# Side-chain replacements in a nanobody against thioredoxin

Target, thioredoxin: MATTRQFSSFSDLLATTDKPLLVDFYADWCGPCRMMAPILEQVKKHLKSEVEVVKIDSERYPQLSSQYHVQALPTLILFHRGREVQRWEGVQPPEVLIDAIRRL

Starting nanobody, numbered sequentially along the chain: QVQLQESGGGLVQAGGSLRLSCAASGRTFSIYVVGWFRQAPGTEREFVAAIDWNSGSTYYADSVKGRFTISIDKAKNTVYLQMNSLKPEDTAVYYCAAYVYLTRYVLYAYWGQGTQVTVSS

The predicted pose of the binder on its target:
Amino acid sequence: MATTRQFSSFSDLLATTDKPLLVDFYADWCGPCRMMAPILEQVKKHLKSEVEVVKIDSERYPQLSSQYHVQALPTLILFHRGREVQRWEGVQPPEVLIDAIRRL
Amino acid sequence: QVQLQESGGGLVQAGGSLRLSCAASGRTFSIYVVGWFRQAPGTEREFVAAIDWNSGSTYYADSVKGRFTISIDKAKNTVYLQMNSLKPEDTAVYYCAAYVYLTRYVLYAYWGQGTQVTVSS
């Protein structure tokens, strides 16, 4: 709820953040998406200020899902310096996400 | 591996009703959720409604709550969108999408071809 963002607000976030940005595209009806919540908390706990984590509700903001060609849920996209650097479809273990962020 | 065909679109006067159908075929046992989306010319695609294939739990966009009802007939592998109190702003091509388990960890969307709904004033 608090992580739901307006379309222009997300574009501004991409333009202004220097640290890695991990974006989780989800929907409330998506069972596998619920598995990502505790995983993302582990990622945030481990990396703290090294990463920004944002969740995007595909139900409320389908235009962002369309813009980034999201066809599967959950979809995680890692941005760095305003550019997409990696994406994953489906639930990922925290180690995969942490390792990808650390390689930046 | 899931094919979807929408039907039931057409021209209707404001205040009227239409029922859209989304018939699914292929590997329908793998369907998790079916949703309806719409797109008017010059606009981005918009979520309308979704239904959990097995539980029947429903989800609606705020713009259609109280006017549209999504339902399922599993014996016919068909999802319906009952659209009441239609407004000109409901004019769009309506698409159904089926979200299908590829693995226990990922849902993939298959899309229909769309059906036109036109609401005249």
């Amino acid at each position: 709820m608090a992580t739901t963002r307006q379309f222009s607000s997300f574009s501004d976030l991409l333009a202004t953040t220097d640290k890695p940005l991990l974006v989780d595209f989800y929907a409330d009806w998506c069972g596998p998406c619920r598995m990502m919540a505790p995983i993302l908390e582990q990622v945030k706990k481990h990396l703290k200020s090294e990463v920004e984590v944002v969740k995007i509700d595909s139900e409320r903001y389908p235009q962002l899902s369309s813009q980034y060609h999201v066809q599967a849920l959950p979809t995680l996209i890692l941005f760095h310096r305003g550019r997409e650097v990696q994406r994953w479809e489906g639930v990922q273990p925290p180690e995969v996400l942490i390792d990808a962020i650390r390689r930046l | 591996q899931v094919q979807l065909q929408e039907s039931g679109g057409g021209l209707v006067q404001a205040g009227g009703s239409l029922r859209l159908s989304c018939a699914a075929s292929g590997r329908t046992f793998s369907i998790y959720v079916v949703g309806w989306f719409r797109q008017a010319p010059g606009t981005e695609r918009e979520f309308v409604a979704a239904i959990d294939w097995n539980s029947g739990s429903t989800y609606y966009a705020d713009s259609v709550k109280g006017r549209f009802t999504i339902s399922i007939d599993k014996a016919k592998n068909t999802v319906y969108l009952q659209m009441n109190s239609l407004k000109p702003e409901d004019t769009a091509v309506y698409y159904c999408a089926a979200y299908v388990y590829l693995t226990r960890y990922v849902l993939y969307a298959y899309w229909g071809q769309g059906t036109q709904v036109t609401v005249s004033s």

All structures and binding effects described here were computed, not measured.

## Mutant 1

As a variant of the starting design, the first incumbent, Val33→Phe/Ala109→Leu was predicted to be a much weaker binder. Val33 in CDR1 had rested against target Trp29, while Ala109 in CDR3 had made a main-chain hydrogen bond with target Gln71. Both replacements added bulk, and no reliable pose emerged. Crowding was plausible, but could not be assigned to either site.

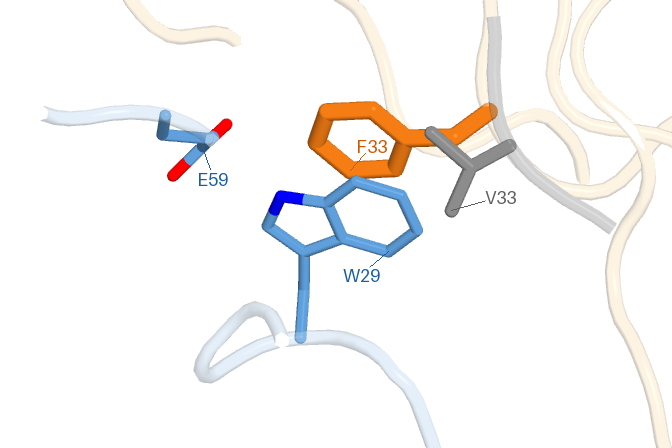
Val33→Phe beside target Trp29 and Glu59, with the old side chain gray, the new one orange and target residues blue. Each close-up shows one of several predicted models, with close polar atoms joined by dashes; a bond that most other predictions lack is treated as absent in the text.

## Mutant 2

For Tyr59→Gly/Arg104→Ala, the computed call was far worse binding. Tyr59 in CDR2 had lain against target Trp29, whereas Arg104 in CDR3 had only grazed target Pro32. The mutant could not be placed with confidence. Removing an aromatic ring from beside the tryptophan looked the likelier cost.

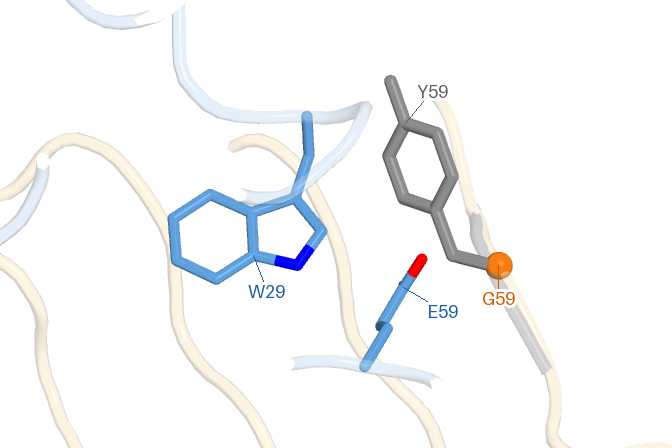
Tyr59→Gly near target Trp29 and Glu59, overlaid on the earlier pose.

## Mutant 3

The predicted outcome of Asp52→Leu was a complex about as stable as the incumbent's. This CDR2 aspartate had no consistent partner on the target. The pose shifted and the leucine brushed target Pro38, apparently burying too little surface to help. The replacement was not kept.

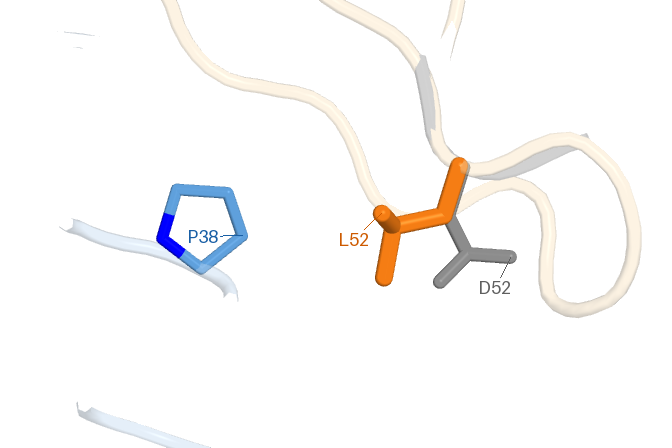
Asp52→Leu near target Pro38, with the old binder overlaid on the new pose.

## Mutant 4

With Tyr105→Ile/Tyr108→Trp, the expected result was a large loss of binding. In CDR3, Tyr105 had covered target Met35 and Val91 and hydrogen-bonded to the latter through the main chain, while Tyr108 had leaned on target Gln71 and Ala72. The new pose was uncertain. Either the β-branched isoleucine or the larger indole might have fitted poorly.

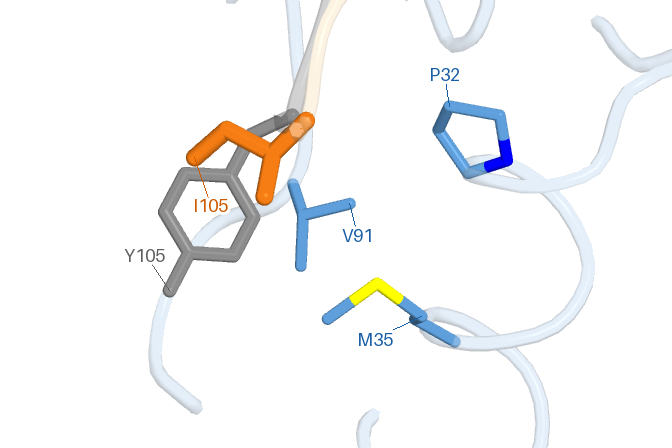
Tyr105→Ile with target Pro32, Met35 and Val91.

## Mutant 5

Tyr105→Asn/Leu107→Ile likely made the binder far looser than the incumbent, according to the model. Leu107 in CDR3 had nestled among target Trp29, Cys30 and Pro32, its backbone bonded to that of target Leu73. No dependable pose remained. Isoleucine moved the branch point next to that backbone, and asparagine brought a polar amide to the greasy Met35 and Val91 patch; either could have been responsible.

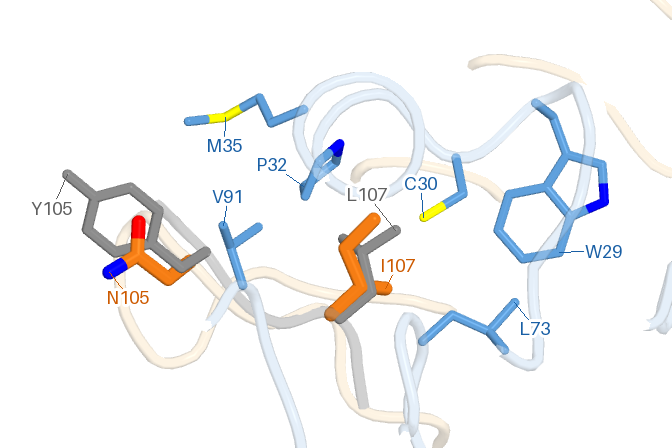
Tyr105→Asn/Leu107→Ile with target Trp29, Cys30, Pro32, Met35, Leu73 and Val91.

## Mutant 6

Tyr59→Phe/Tyr99→Glu greatly weakened predicted binding. Tyr99 in CDR3 had sat against target Trp29 and Leu73, and the mutant found no convincing pose. Phenylalanine preserved the ring at 59, so suspicion fell mainly on the carboxylate, which would be costly to bury between hydrophobic side chains.

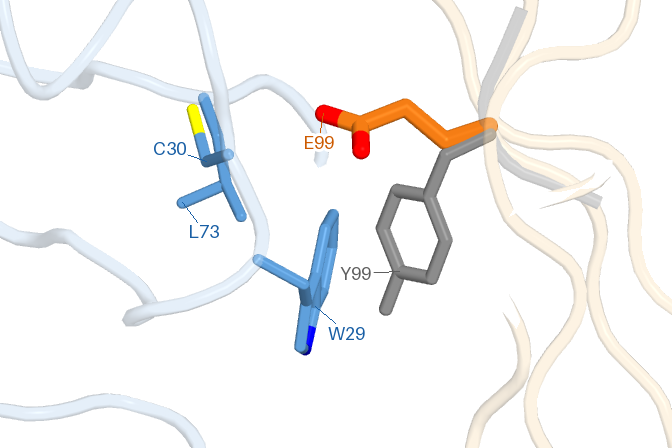
Tyr99→Glu near target Trp29, Cys30 and Leu73, overlaid on the earlier pose.

## Mutant 7

Compared with the incumbent, Tyr99→Val was modelled as a much weaker binder. This single replacement was enough to leave the pose unresolved. Valine was hydrophobic, but probably too short to span target Trp29 and Leu73 as the flat tyrosine ring had.

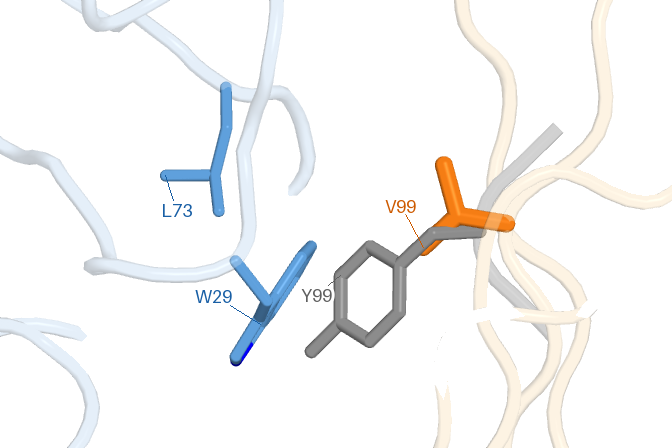
Tyr99→Val near target Trp29 and Leu73, overlaid on the earlier pose.

## Mutant 8

On Tyr59→Met/Ala109→Thr, the prediction was far worse binding. Flexible methionine replaced a rigid ring against target Trp29, and threonine added a polar branch beside the backbone bond to target Gln71. Without a trustworthy pose, their effects could not be separated.

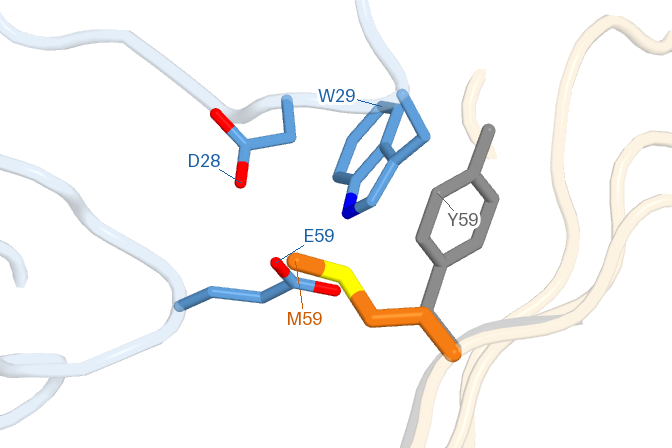
Tyr59→Met near target Asp28, Trp29 and Glu59, overlaid on the earlier pose.

## Mutant 9

The computed effect of Tyr59→Leu/Tyr99→Trp was to destabilize the complex, plainly though less drastically than the earlier losses. Both tyrosines had contacted target Trp29, and the pose again became doubtful. Keeping an aromatic at 99 may have softened the damage, but did not preserve the fit alongside Leu59.

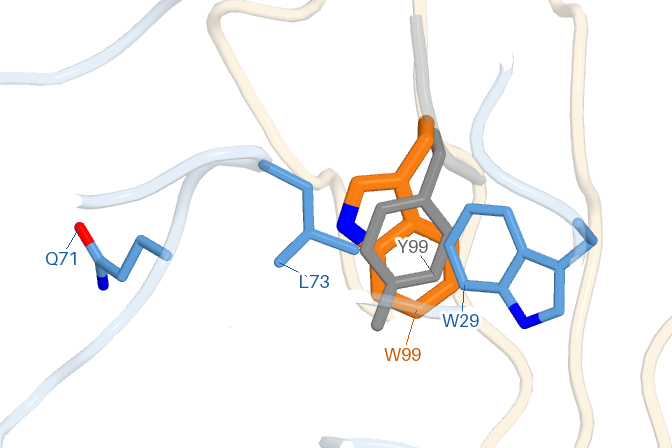
Tyr99→Trp near target Trp29, Gln71 and Leu73, overlaid on the earlier pose.

## Mutant 10

Were the binder to take on Tyr59→Trp/Tyr99→Ile, the model foresaw a severe loss of binding. No firm placement was found. Like valine, isoleucine offered no flat face to target Trp29 and Leu73, and a larger ring at 59 evidently did not compensate.

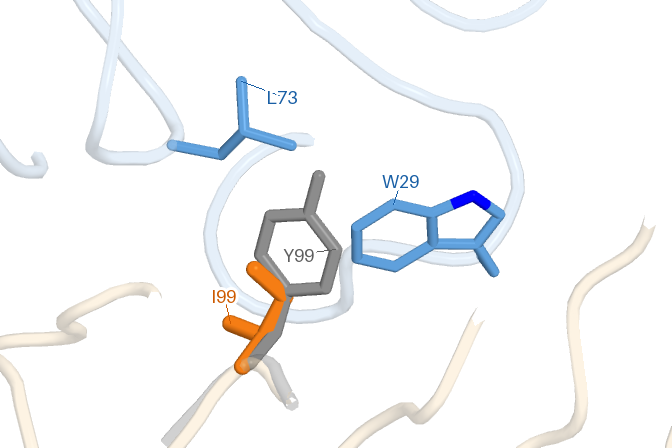
Tyr99→Ile near target Trp29 and Leu73, overlaid on the earlier pose.

## Mutant 11

Tyr105→Leu likely left the binder neither tighter nor looser in the calculation. Leucine retained the contacts with target Met35 and Val91 and the backbone bond to Val91. This site therefore seemed to need a suitably shaped hydrophobe, not necessarily a ring. With nothing gained, the incumbent kept its tyrosine.

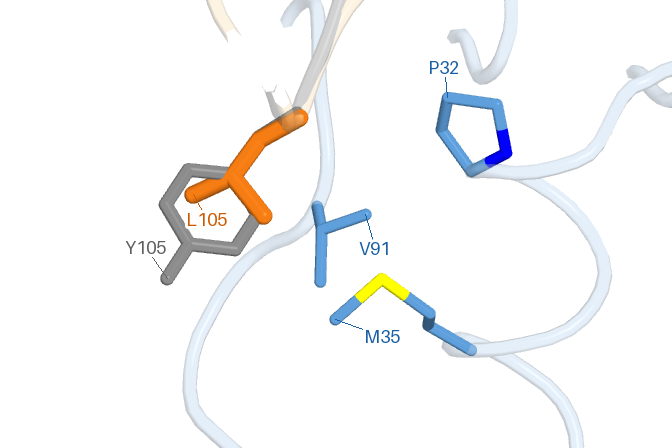
Tyr105→Leu with target Pro32, Met35 and Val91.

## Mutant 12

Tyr99→Ile/Tyr101→Phe was predicted to weaken binding sharply. Tyr101 in CDR3 had rested on target Pro32, a common pairing of aromatic and proline rings. The mutant had no credible pose. Since position 101 lost only a hydroxyl, removing the ring from target Trp29 and Leu73 was the more probable cause.

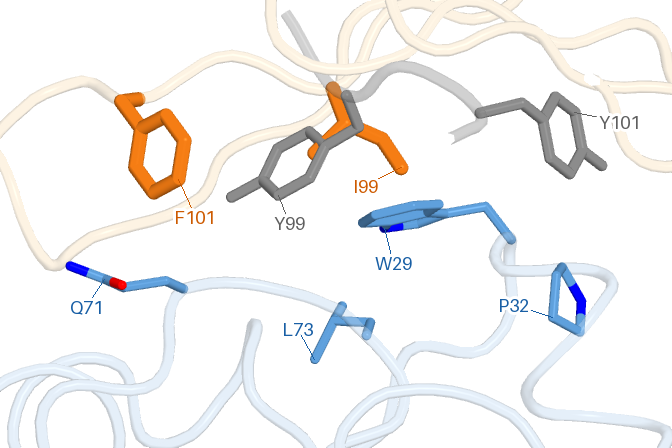
Tyr99→Ile/Tyr101→Phe with target Trp29, Pro32, Gln71 and Leu73.

## Mutant 13

As a variant of the incumbent, Leu102→Arg/Arg104→Ala was a stronger predicted binder. Leu102 in CDR3 had made no lasting contact, but arginine there formed a salt bridge with Glu89 on a target strand. Ala104 skimmed target Pro32, much as Arg104 had. The pair in effect moved a positive charge to where it found a partner, a plausible source of the gain, though neither replacement was tested alone. This mutant became the incumbent.

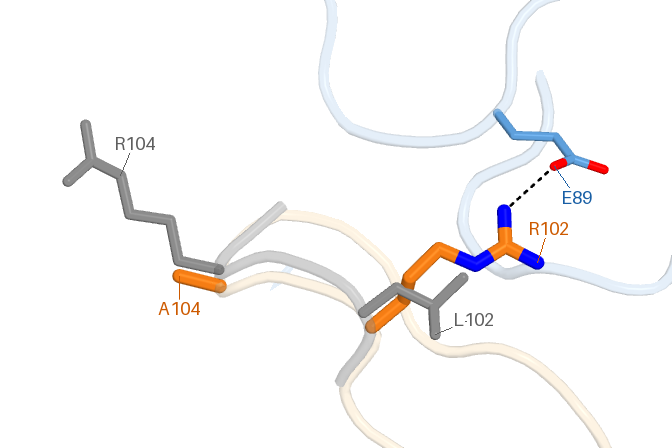
Leu102→Arg/Arg104→Ala with target Glu89.

## Mutant 14

For Tyr108→Arg/Ala109→Ile, the modelled verdict was better binding. In the incumbent, Tyr108 had hydrogen-bonded to target Gln71 and lain against Gln71 and Ala72. Arg108 bonded to the Gln71 backbone and stayed against that residue, but left Ala72. Ile109 kept the main-chain bond to Gln71 and added side-chain packing with both residues. Together they seemed to cover this target loop more effectively, and both were carried forward.

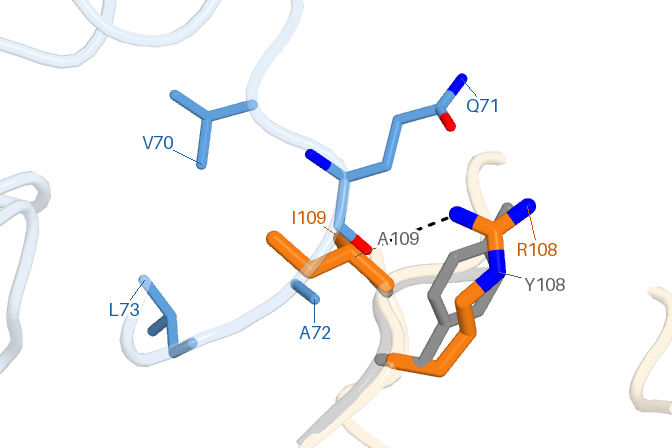
Tyr108→Arg/Ala109→Ile with target Val70, Gln71, Ala72 and Leu73.

## Mutant 15

The expected outcome of Tyr99→Leu/Leu107→Phe was a greatly destabilized complex. In the incumbent, Tyr99 still met target Trp29 and Leu73, while Leu107 fitted against target Cys30 and Pro32. Exchanging the aromatic and aliphatic roles left no secure pose. Losing Tyr99 could have sufficed, although the added bulk at 107 may have contributed.

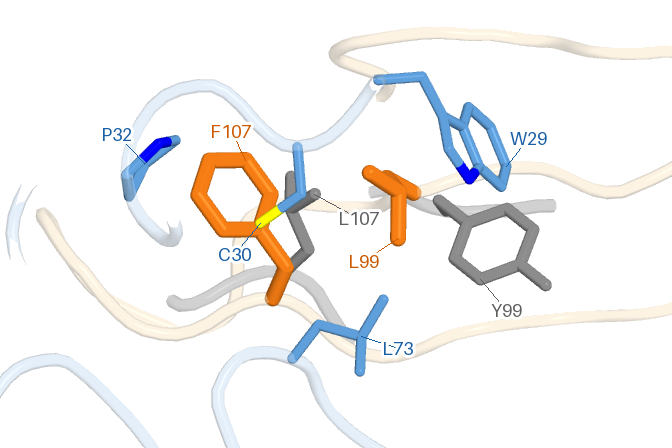
Tyr99→Leu/Leu107→Phe with target Trp29, Cys30, Pro32 and Leu73.

## Mutant 16

Adopting Tyr101→Leu/Leu107→Phe brought a large predicted loss of binding. Leu101 scarcely reached target Pro32, which the tyrosine had covered. Phe107 kept the contacts with target Cys30 and Pro32 and the backbone bond to Leu73, and also touched Trp29. Elsewhere, binder Tyr32 lost its hydrogen bond to the Trp29 backbone, and binder Arg108 its packing against Gln71. Poorer coverage of the proline, or a bulky ring nudging the interface, might have explained the result.

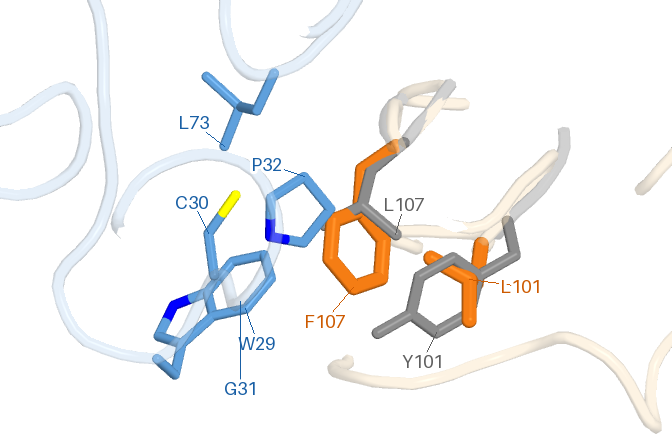
Tyr101→Leu/Leu107→Phe with target Trp29, Cys30, Gly31, Pro32 and Leu73.

## Mutant 17

Tyr32→Leu likely made the binder tighter than the incumbent, by the model's estimate. In CDR1, Tyr32 had lain against target Trp29 and hydrogen-bonded to its backbone. Leucine kept only the nonpolar contact, and binder Arg108 no longer packed against target Gln71. The contacts did not explain the gain, though they showed that the tyrosine's hydrogen bond was dispensable. The replacement was kept.

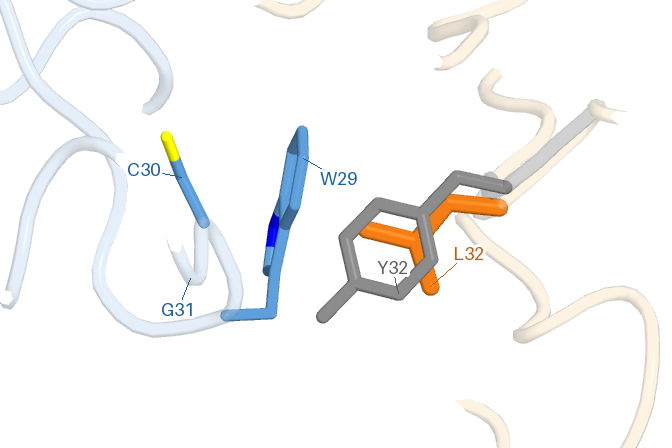
Tyr32→Leu with target Trp29, Cys30 and Gly31.

## What the predictions favored

The best design carried Tyr32→Leu/Leu102→Arg/Arg104→Ala/Tyr108→Arg/Ala109→Ile. It was predicted to bind far better than the start, with a confidently modelled interface.

Final sequence: QVQLQESGGGLVQAGGSLRLSCAASGRTFSILVVGWFRQAPGTEREFVAAIDWNSGSTYYADSVKGRFTISIDKAKNTVYLQMNSLKPEDTAVYYCAAYVYRTAYVLRIYWGQGTQVTVSS

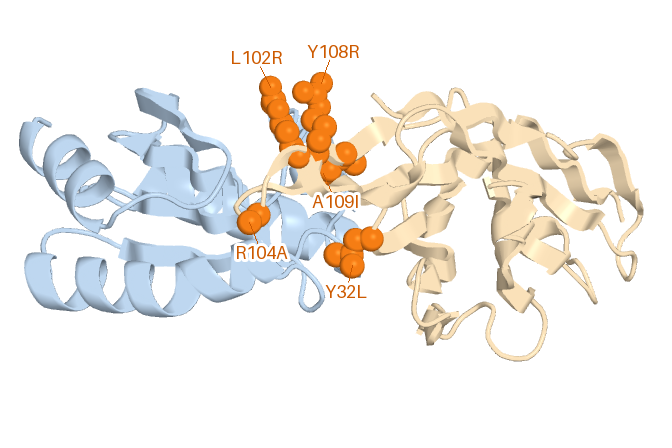
The final complex, with the target pale blue, the binder pale orange and the changed side chains as orange spheres.

The predictions favored hydrophobic enclosure of target Trp29 by binder Leu32, Val33, Tyr99 and Leu107. CDR3 supplied a ring at 101 for target Pro32, and tyrosine or leucine at 105 for target Met35 and Val91. The backbones of binder residues 105, 107 and 109 bonded to target Val91, Leu73 and Gln71 respectively, with isoleucine at 109 also covering Gln71 and Ala72. Framework residues Phe37, Glu44 and Phe47 met target Pro62, Gln63 and Glu59.

The arginines at 102 and 108 each arrived in a favorable pair, but neither remained a steady contact in the final model, so their polar interactions looked secondary. The clearest thing to avoid was replacing Tyr99, especially with a non-aromatic side chain. Changes at Tyr59 and Leu107 also accompanied predicted losses every time, though always with a second replacement. Above all, the models favored keeping close nonpolar packing around the target's Trp29 and Pro32, supported by the CDR3 backbone hydrogen bonds.